# Side-chain changes at the interface of a nanobody and an ArsR family regulator

The target was an ArsR family transcriptional regulator from Anaerolineae: MTISKEEAKAISELMIAKRKEHVETAKAAQQLVKENNAIRRKLKKALKSGPHTIPQLAEETGMETVDVLWHIAAMEKYGAVIEVGMDEDEEYYTYSLAKGVKK

The starting binder was a 120-residue nanobody: QVQLQESGGGLVQAGGSLRLSCAASGSIDSFNLVGWYRQAPGKQRELVAAIAPGSLRIYANSVKGRFTISRDNAANTVYLQMNSLKPEDTAVYYCNVRDIDTGDEREFYWGQGTQVTVSS

Co-folded model of the target and the binder:
């Protein structure tokens, strides 16, 4: 069974388009990781001075409070940040860098 | 795609209470971060409260002490208990879900909103 030259061209073009889509998807994912890591480094820098509440981190970094909450929740899930206490007013928990965890 | 259904809105007199629900469906594994937002006519949408897994909660200063956000993981539902309601709380209330594992803020999922009206 043979396919026409037009069919072979169409198949080739489809395969090229699928490869481009895969490469672009991989690059977009890498960029998001870079952006999130940059934000999380900013939060880690703030946490070097001691425990903070979520609103305190937002004020210090200039970030929206909900975005800080999002990043801290992710960092806690993966062990980079731990809950260490509660604000004196008992309104918000405080968070610190996880000591002894490198890398 | 996540589909969100808000409920529990309505008309209530000042000093009254309402409980809003945000039920999730679709293909998400869990609610990671759920926020309640509100928008009054002529105003920008503002954060009211948000909850992440564990003890992670935040509130707008204007509702702190009056509103409580909570999560029922078995029902895949987040609640906003609104007590001591004031006319200033009148707005359309929206829930929003973000997955904390994706890192992609473009994947916000919003409900359609539920009207809360507080009369004097």
């Amino acid at each position: 069974m043979t396919i026409s030259k037009e069919e072979a061209k169409a198949i080739s073009e489809l395969m090229i388009a699928k490869r481009k889509e895969h490469v672009e998807t991989a690059k977009a994912a890498q960029q998001l990781v870079k952006e999130n890591n940059a934000i999380r480094r900013k939060l880690k820098k703030a946490l070097k001075s001691g425990p903070h509440t979520i609103p305190q981190l937002a004020e210090e970094t200039g970030m929206e409070t909900v975005d800080v909450l999002w990043h801290i929740a992710a960092m806690e899930k993966y062990g980079a940040v731990i809950e260490v206490g509660m604000d004196e007013d008992e309104e918000y928990y405080t968070y610190s860098l996880a000591k002894g965890v490198k890398k | 795609q996540v589909q969100l259904q808000e409920s529990g809105g309505g008309l209530v007199q000042a000093g009254g209470s309402l409980r809003l629900s945000c039920a999730a469906s679709g293909s998400i594994d869990s609610f990671n971060l759920v926020g309640w937002y509100r928008q009054a006519p002529g105003k920008q949408r503002e954060l009211v409260a948000a909850i992440a897994p564990g003890s992670l909660r935040i509130y707008a200063n204007s509702v702190k002490g009056r509103f409580t956000i909570s999560r029922d993981n078995a029902a895949n539902t987040v609640y906003l208990q609104m007590n001591s309601l004031k006319p200033e709380d009148t707005a359309v209330y929206y829930c929003n879900v973000r997955d904390i594992d994706t890192g992609d803020e473009r994947e916000f999922y919003w409900g359609q909103g539920t009207q809360v009206t507080v009369s004097s």

All structures and binding outcomes described here were predicted by computation, and none was measured. Residues are numbered sequentially along each chain, not by an antibody scheme.

The site centred on the target helix running from T65 to Y78. The binder's CDR2 covered a hydrophobic patch formed by target I54, L69 and A73, beside the strand residues Y92, Y93 and Y95. CDR3 lay across target W70, reaching the charged D67 and K77. Each step was compared with the reference, the best design up to that point.

## The CDR2 and CDR3 contacts

Step 1 combined S55T in CDR2 with D101G in CDR3. S55 had hydrogen-bonded to target E83, and D101 had formed a salt bridge with target K77 and a hydrogen bond with Y78. Modelled in complex with the target, the variant was seemingly a far stronger binder and became the reference. T55 kept its bond, packed against target E83 and added a bond to Y95, while the backbones of G101 and I100 bonded to target R40 and K77, respectively. Threonine's methyl may have improved packing, and glycine may have let the loop settle, but their effects were not separated.

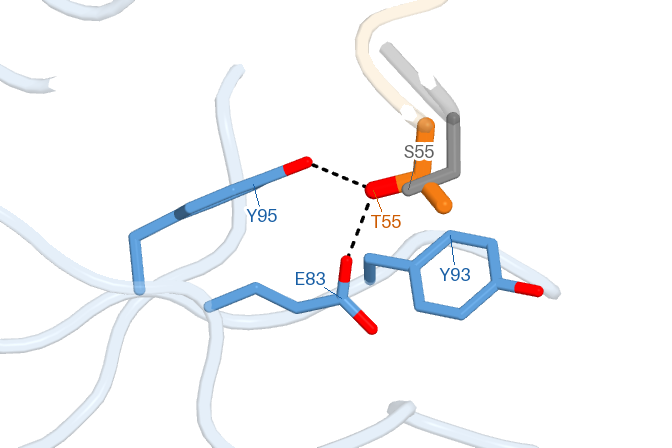
S55T is shown with target E83, Y93 and Y95, with the old side chain gray, the new one orange and target residues blue. These views use one predicted model apiece and draw its polar contacts as dashes; the discussion ignores those that don't recur across predictions.

Step 2 made R98L and G101D in CDR3, where R98 had paired with target D67 and rested on W70, and G101 had bonded to target R40. Against the reference, the variant lost heavily on predicted affinity. It could not be placed reliably on the target. Removing a cation and adding an anion plausibly disfavored a loop lying near target D67.

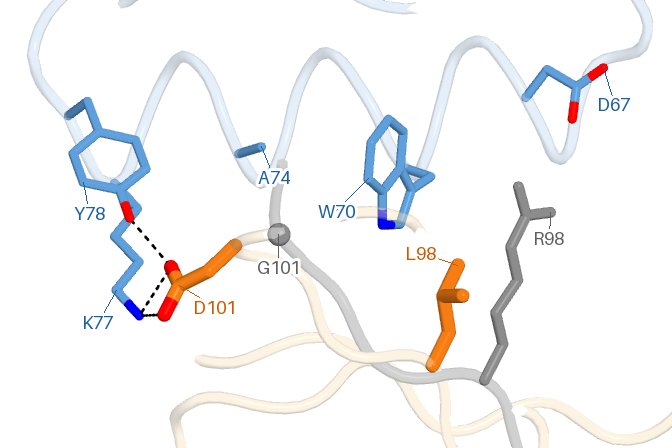
G101D and R98L are shown with target D67, W70, K77 and Y78.

Step 3 introduced P53S and L56M in CDR2 and E105R in CDR3. L56 had contacted target I54, L69, A73 and Y95, whereas P53 and E105 had only grazed the target. The variant was predicted to bind more favorably than the reference, and all three changes were carried forward. M56 gave up target I54 but reached I72 and E76, and R105 formed a salt bridge with target D67 and lay against W70. S53 made no lasting contact. Better charge pairing and methionine's flexible reach may both have contributed.

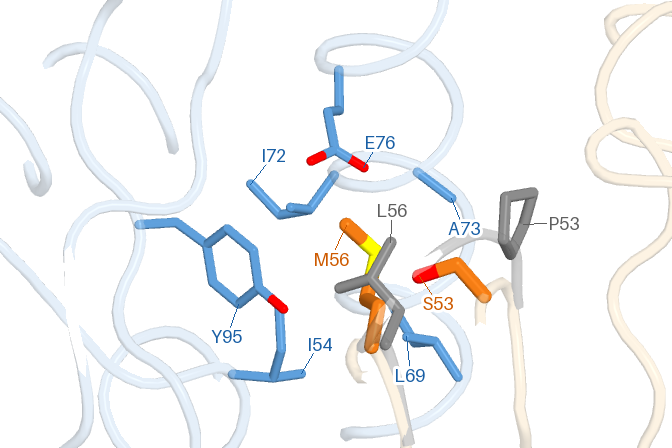
L56M and P53S are shown with target L69, I72, A73, E76 and Y95.

Step 4 changed CDR3 by R98L, I100L and R105M. Both arginines had engaged target D67 and W70, and I100 had touched target A74. The modelled variant was seemingly a weaker binder. Neither leucine held a contact, and M105 moved to target L32. Binder R106 took over the pairing with target D67, apparently an incomplete replacement for the two arginines.

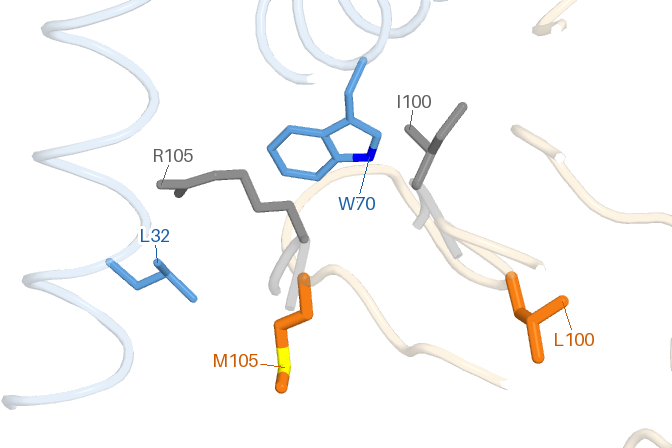
R105M and I100L are shown with target L32 and W70, with the old binder laid onto the new pose.

## The K77 edge and the L69 patch

Step 5 paired S30Y in CDR1 with I58F in CDR2. S30 had hydrogen-bonded to target K77, and I58 had nestled among target I54, T65, V66, L69 and Y92. The variant lost to the reference on predicted affinity. Y30 found no steady partner, and F58 gained target P55 but left I54, V66 and Y92, suggesting that a flat ring fitted less well than a branched chain.

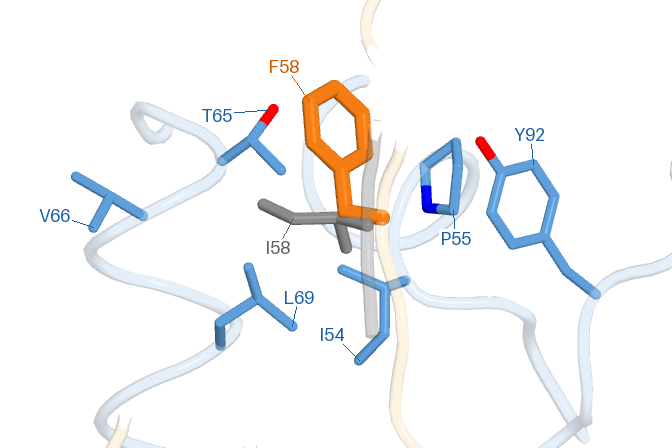
I58F is shown with target I54, P55, T65, V66, L69 and Y92.

Step 6 made S30E and F31D in CDR1 and D99I in CDR3. S30 and F31 had contacted target K77, and the D99 backbone had bonded to target W70. In the computed complex, the variant bound about as favorably as the reference, which was retained. E30 made no stable contact, but D31 formed a salt bridge with target K77, perhaps offsetting the lost interactions. I99 preserved the backbone bond, which needs no particular side chain.

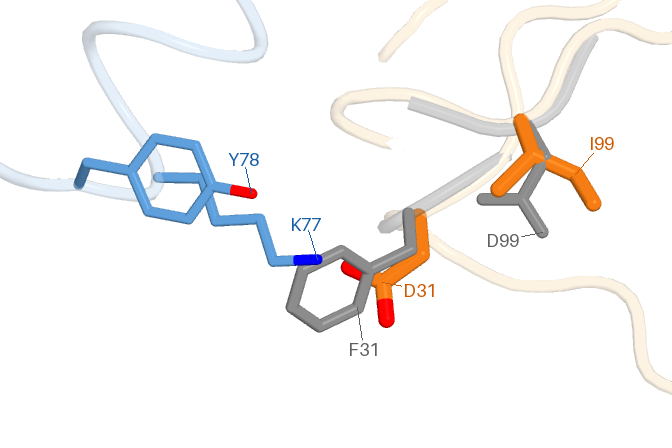
F31D and D99I are shown with target K77 and Y78.

Step 7 combined A50W and M56F in CDR2 with R105M. A50 had brushed target V66 and L69, M56 had filled the patch around target A73, and R105 had paired with target D67. Modelled with the target, the variant was seemingly a far weaker binder. No dependable binding geometry emerged. The two rings may have crowded the helix, compounding the loss of a salt bridge.

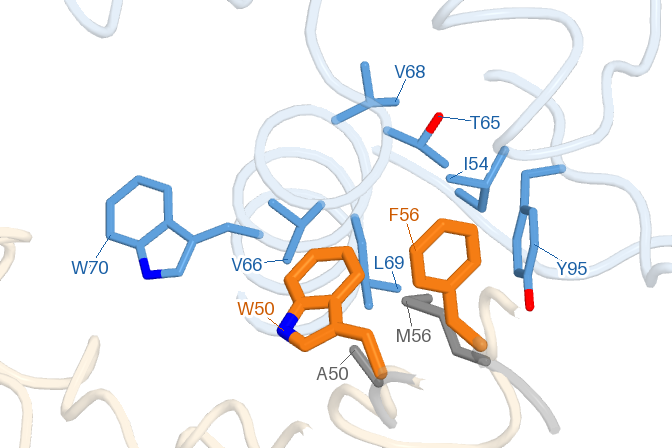
M56F and A50W are shown with target V66, L69, W70 and Y95, with the variant laid onto the earlier pose.

Step 8 made M56L and I58M, at two CDR2 positions that had shared target L69. Against the reference, the variant lost by a wide margin on computed affinity. L56 remained well packed, but M58 retained only target T65. Since leucine had served at position 56 in earlier references, the loss of isoleucine was the likelier main cause.

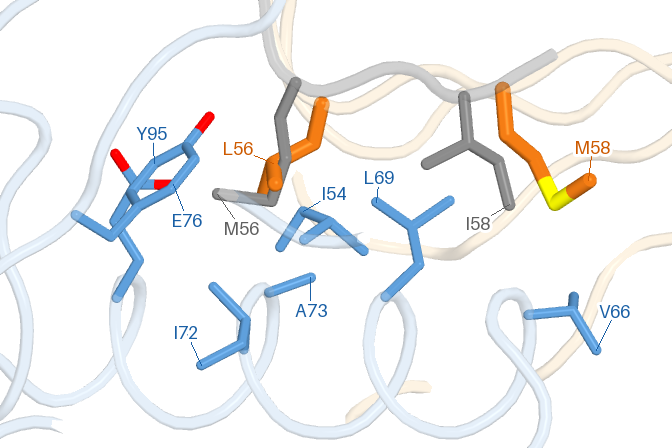
M56L and I58M are shown with target I54, V66, L69, A73 and Y95.

Step 9 introduced I51W in CDR2 with R98Y and I100R. I51 had scarcely reached target L69, R98 had engaged target V66, D67 and W70, and I100 had touched target A74. The variant was predicted to bind far less favorably. W51 stayed marginal, Y98 hydrogen-bonded to target D67, and binder R100 and R106 formed salt bridges with it. The D99 backbone lost its bond to target W70, so charge pairing may have come at the cost of the loop's fit.

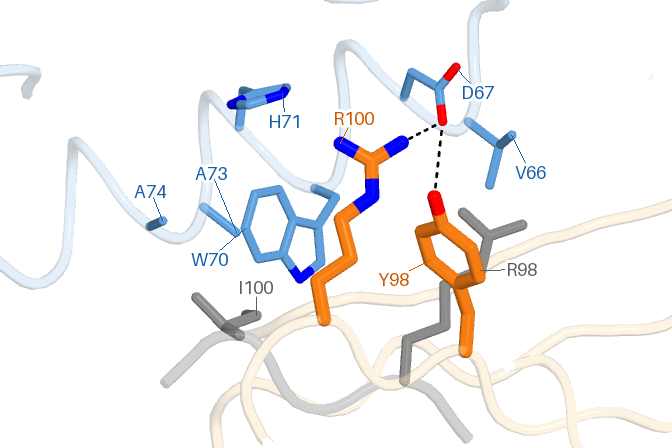
R98Y and I100R are shown with target V66, D67, W70 and A74.

Step 10 made S30D and F31Y, at the CDR1 positions touching target K77. In the model, the variant was seemingly no different as a binder, and it was not adopted. Y31 packed as phenylalanine had, while D30 lost the hydrogen bond, which probably contributed little.

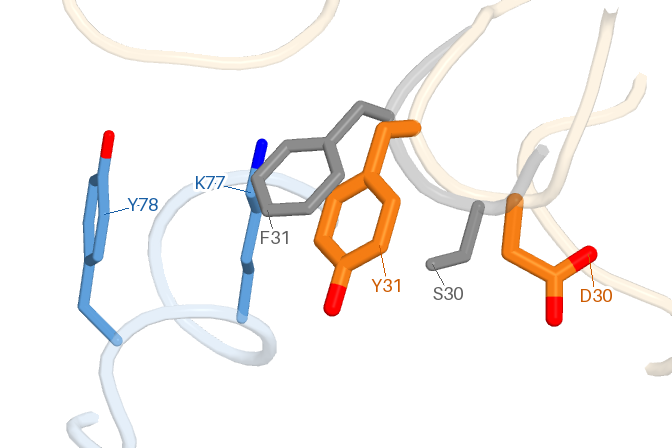
F31Y and S30D are shown with target K77 and Y78.

Step 11 combined L33P in CDR1 with G103S and D104G in CDR3. L33 had rested on target L69 and W70, the G103 backbone had bonded to target N36, and D104 had touched target L32. The variant lost on predicted affinity. P33 kept both partners, but S103 and G104 made only glancing contact, and R105 no longer packed against target D67 or W70. An altered CDR3 conformation was one plausible cause.

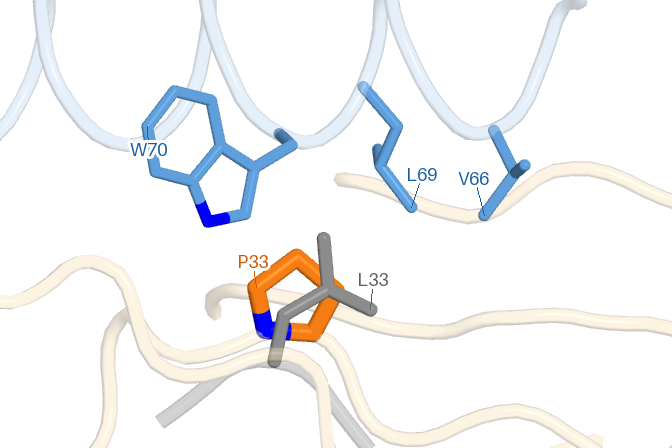
L33P is shown with target V66, L69 and W70.

## The surface between target T65 and Y92

Step 12 made S30I and I58W, replacing the serine bonded to target K77 and the isoleucine seated between target V66 and Y92. In simulations, the variant was predicted to bind far less favorably than the reference. I30 held no contact, and W58 exchanged target V66 for P55. Binder Y59 lost its packing on target Y92, and framework K64 its salt bridge with target E91, suggesting that the bulky indole displaced its neighbors.

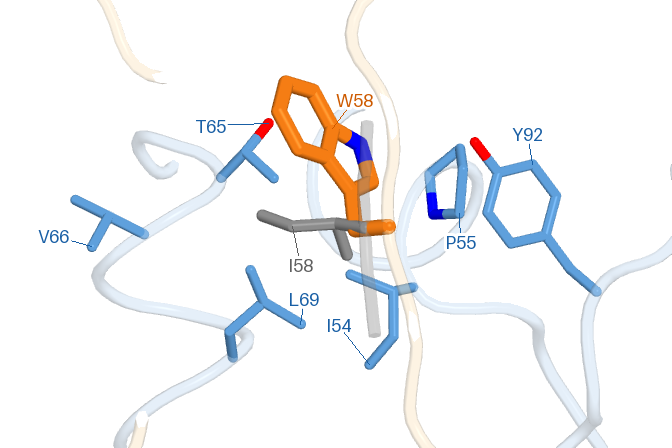
I58W is shown with target I54, P55, V66, L69 and Y92.

Step 13 paired I58N with D99K. I58 had occupied the patch around target L69, and D99 had bonded through its backbone to target W70. The modelled variant was seemingly a weaker binder. K99 kept that bond. N58 hydrogen-bonded to target T65 but left I54, V66 and L69, and the polar contact probably could not repay the lost hydrophobic burial.

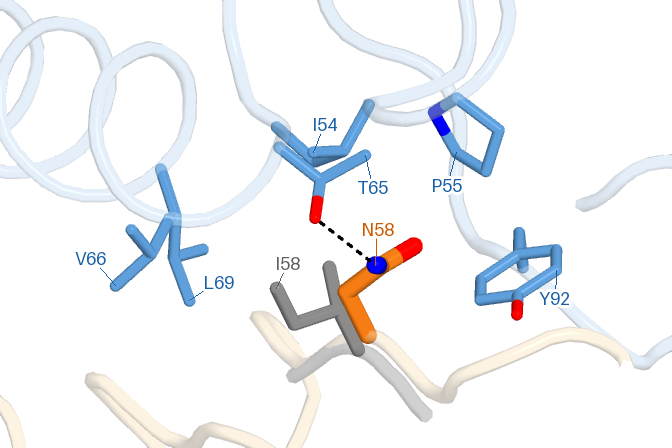
I58N is shown with target I54, T65, V66 and L69.

Step 14 made I58L and Y59K in CDR2. Both old residues had packed against target Y92, to which Y59 also made a backbone hydrogen bond. Against the reference, the variant lost heavily on predicted affinity. L58 traded target Y92 for P55, K59 only skimmed Y92, and binder K64 lost its bonds to target E90 and E91. This edge of the interface appeared to have loosened.

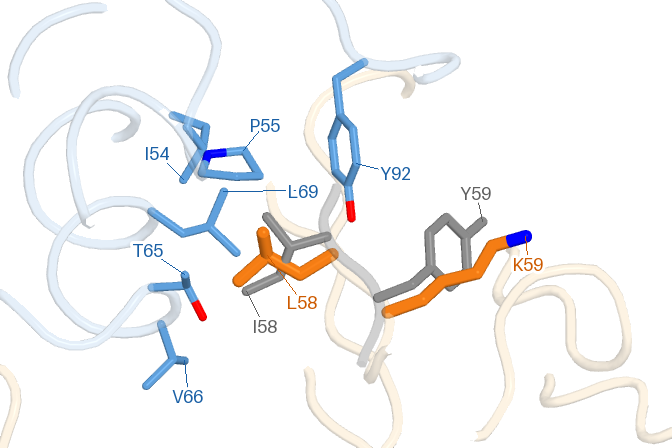
I58L and Y59K are shown with target P55, V66, L69 and Y92.

Step 15 combined L33F with Y59N. L33 had contacted target L69 and W70, and Y59 had lain against target Y92. The variant was computed to bind less favorably. F33 added target V66, while N59 kept the backbone bond without the packing. The missing tyrosine ring may have mattered, as may the withdrawal of CDR1 from target K77.

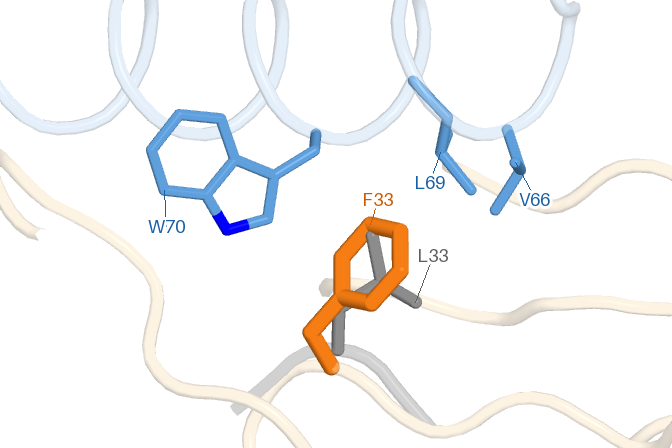
L33F is shown with target V66, L69 and W70.

## The helix face around target W70

Step 16 introduced L33Y, A50I and G103Y, one in each CDR. L33 had packed against target L69 and W70, A50 had lain near target V66 and L69, and G103 had bonded to target N36. Modelled with the target, the variant was seemingly a far weaker binder. Its placement was too uncertain to assign contacts, although three enlarged side chains could have obstructed a close approach.

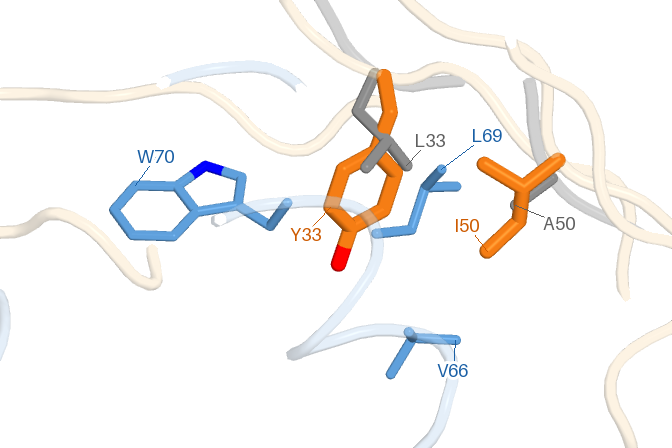
L33Y and A50I are shown with target V66, L69 and W70.

Step 17 made L33Q and R105L. Both old residues had touched target W70, and R105 had also paired with target D67. The variant roughly tied on predicted affinity, and the reference stood. Q33 kept its packing and hydrogen-bonded to the backbone of target V66 and W70, while L105 lay against target D67, W70 and H71. These contacts may have balanced the lost salt bridge, particularly with binder R98 still present.

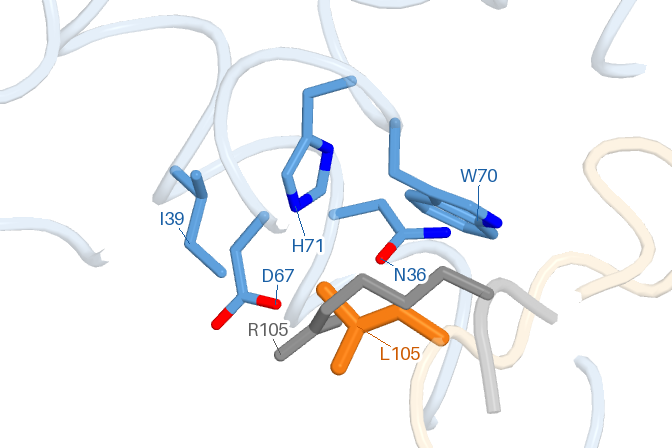
R105L is shown with target D67, W70 and H71.

Step 18 paired I58Y with D104F. I58 had filled the patch beside target V66, and D104 had touched target L32. In complex with the target, the variant was predicted to bind far less favorably. F104 reached target L32 and V33, but Y58 lost target I54 and V66, again suggesting that a ring fitted poorly there.

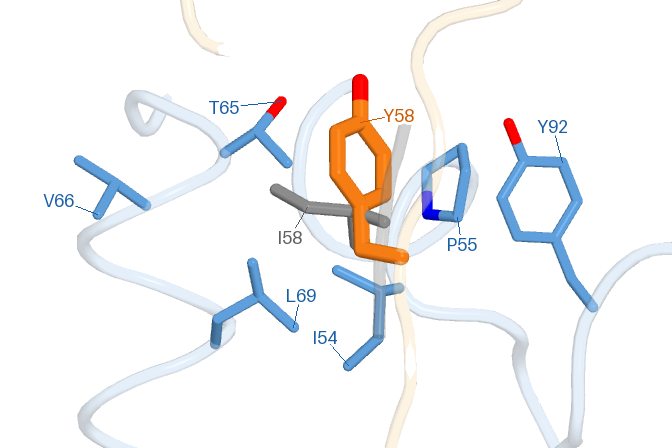
I58Y is shown with target I54, T65, V66, L69 and Y92.

Step 19 made F31Y, R57K and I100V, one in each CDR. F31 had rested on target K77, R57 had grazed target Y92, and I100 had contacted target A74. The modelled variant was seemingly no different as a binder and was not kept. Y31 retained its packing, K57 stayed peripheral, and V100 touched target W70 and A74, consistent with the similar chemistry of each replacement.

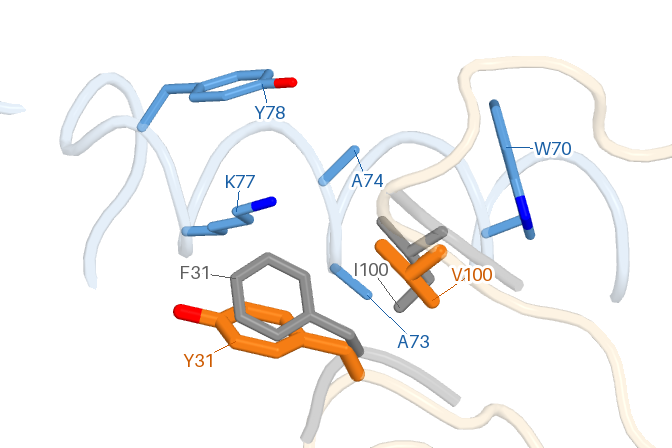
I100V and F31Y are shown with target W70, A74 and K77.

## The interface as a whole

The best design came from step 3, carried P53S, S55T, L56M, D101G and E105R, and was predicted to bind far better than the start: QVQLQESGGGLVQAGGSLRLSCAASGSIDSFNLVGWYRQAPGKQRELVAAIASGTMRIYANSVKGRFTISRDNAANTVYLQMNSLKPEDTAVYYCNVRDIGTGDRREFYWGQGTQVTVSS

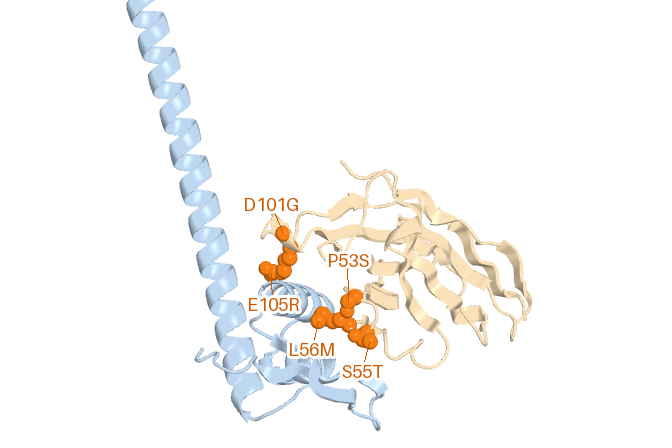
The whole final complex is shown with the target pale blue, the binder pale orange and the side chains that differ from the start as orange spheres.

The predictions favored aliphatic CDR2 side chains on the patch around target L69, with methionine at binder position 56 and, most consistently, isoleucine at 58. Every variant replacing I58, even with leucine, had weaker predicted binding, although each carried another change. Beside the patch, the preferred design placed T55 against target E83, Y59 against target Y92 and K64 against target E91.

In CDR3, the predictions favored R98 against target D67 and W70, and all variants lacking it fell behind. Position 105 suited arginine, though leucine was tolerated alongside Q33. Glycine at 101 and 103 accompanied the best results, while positions 30 and 31, near target K77, accepted acidic replacements with little effect. The computed outcomes argued against rings or a short polar residue at 58, removing the tyrosine at 59, and enlarging several side chains that face the helix at once.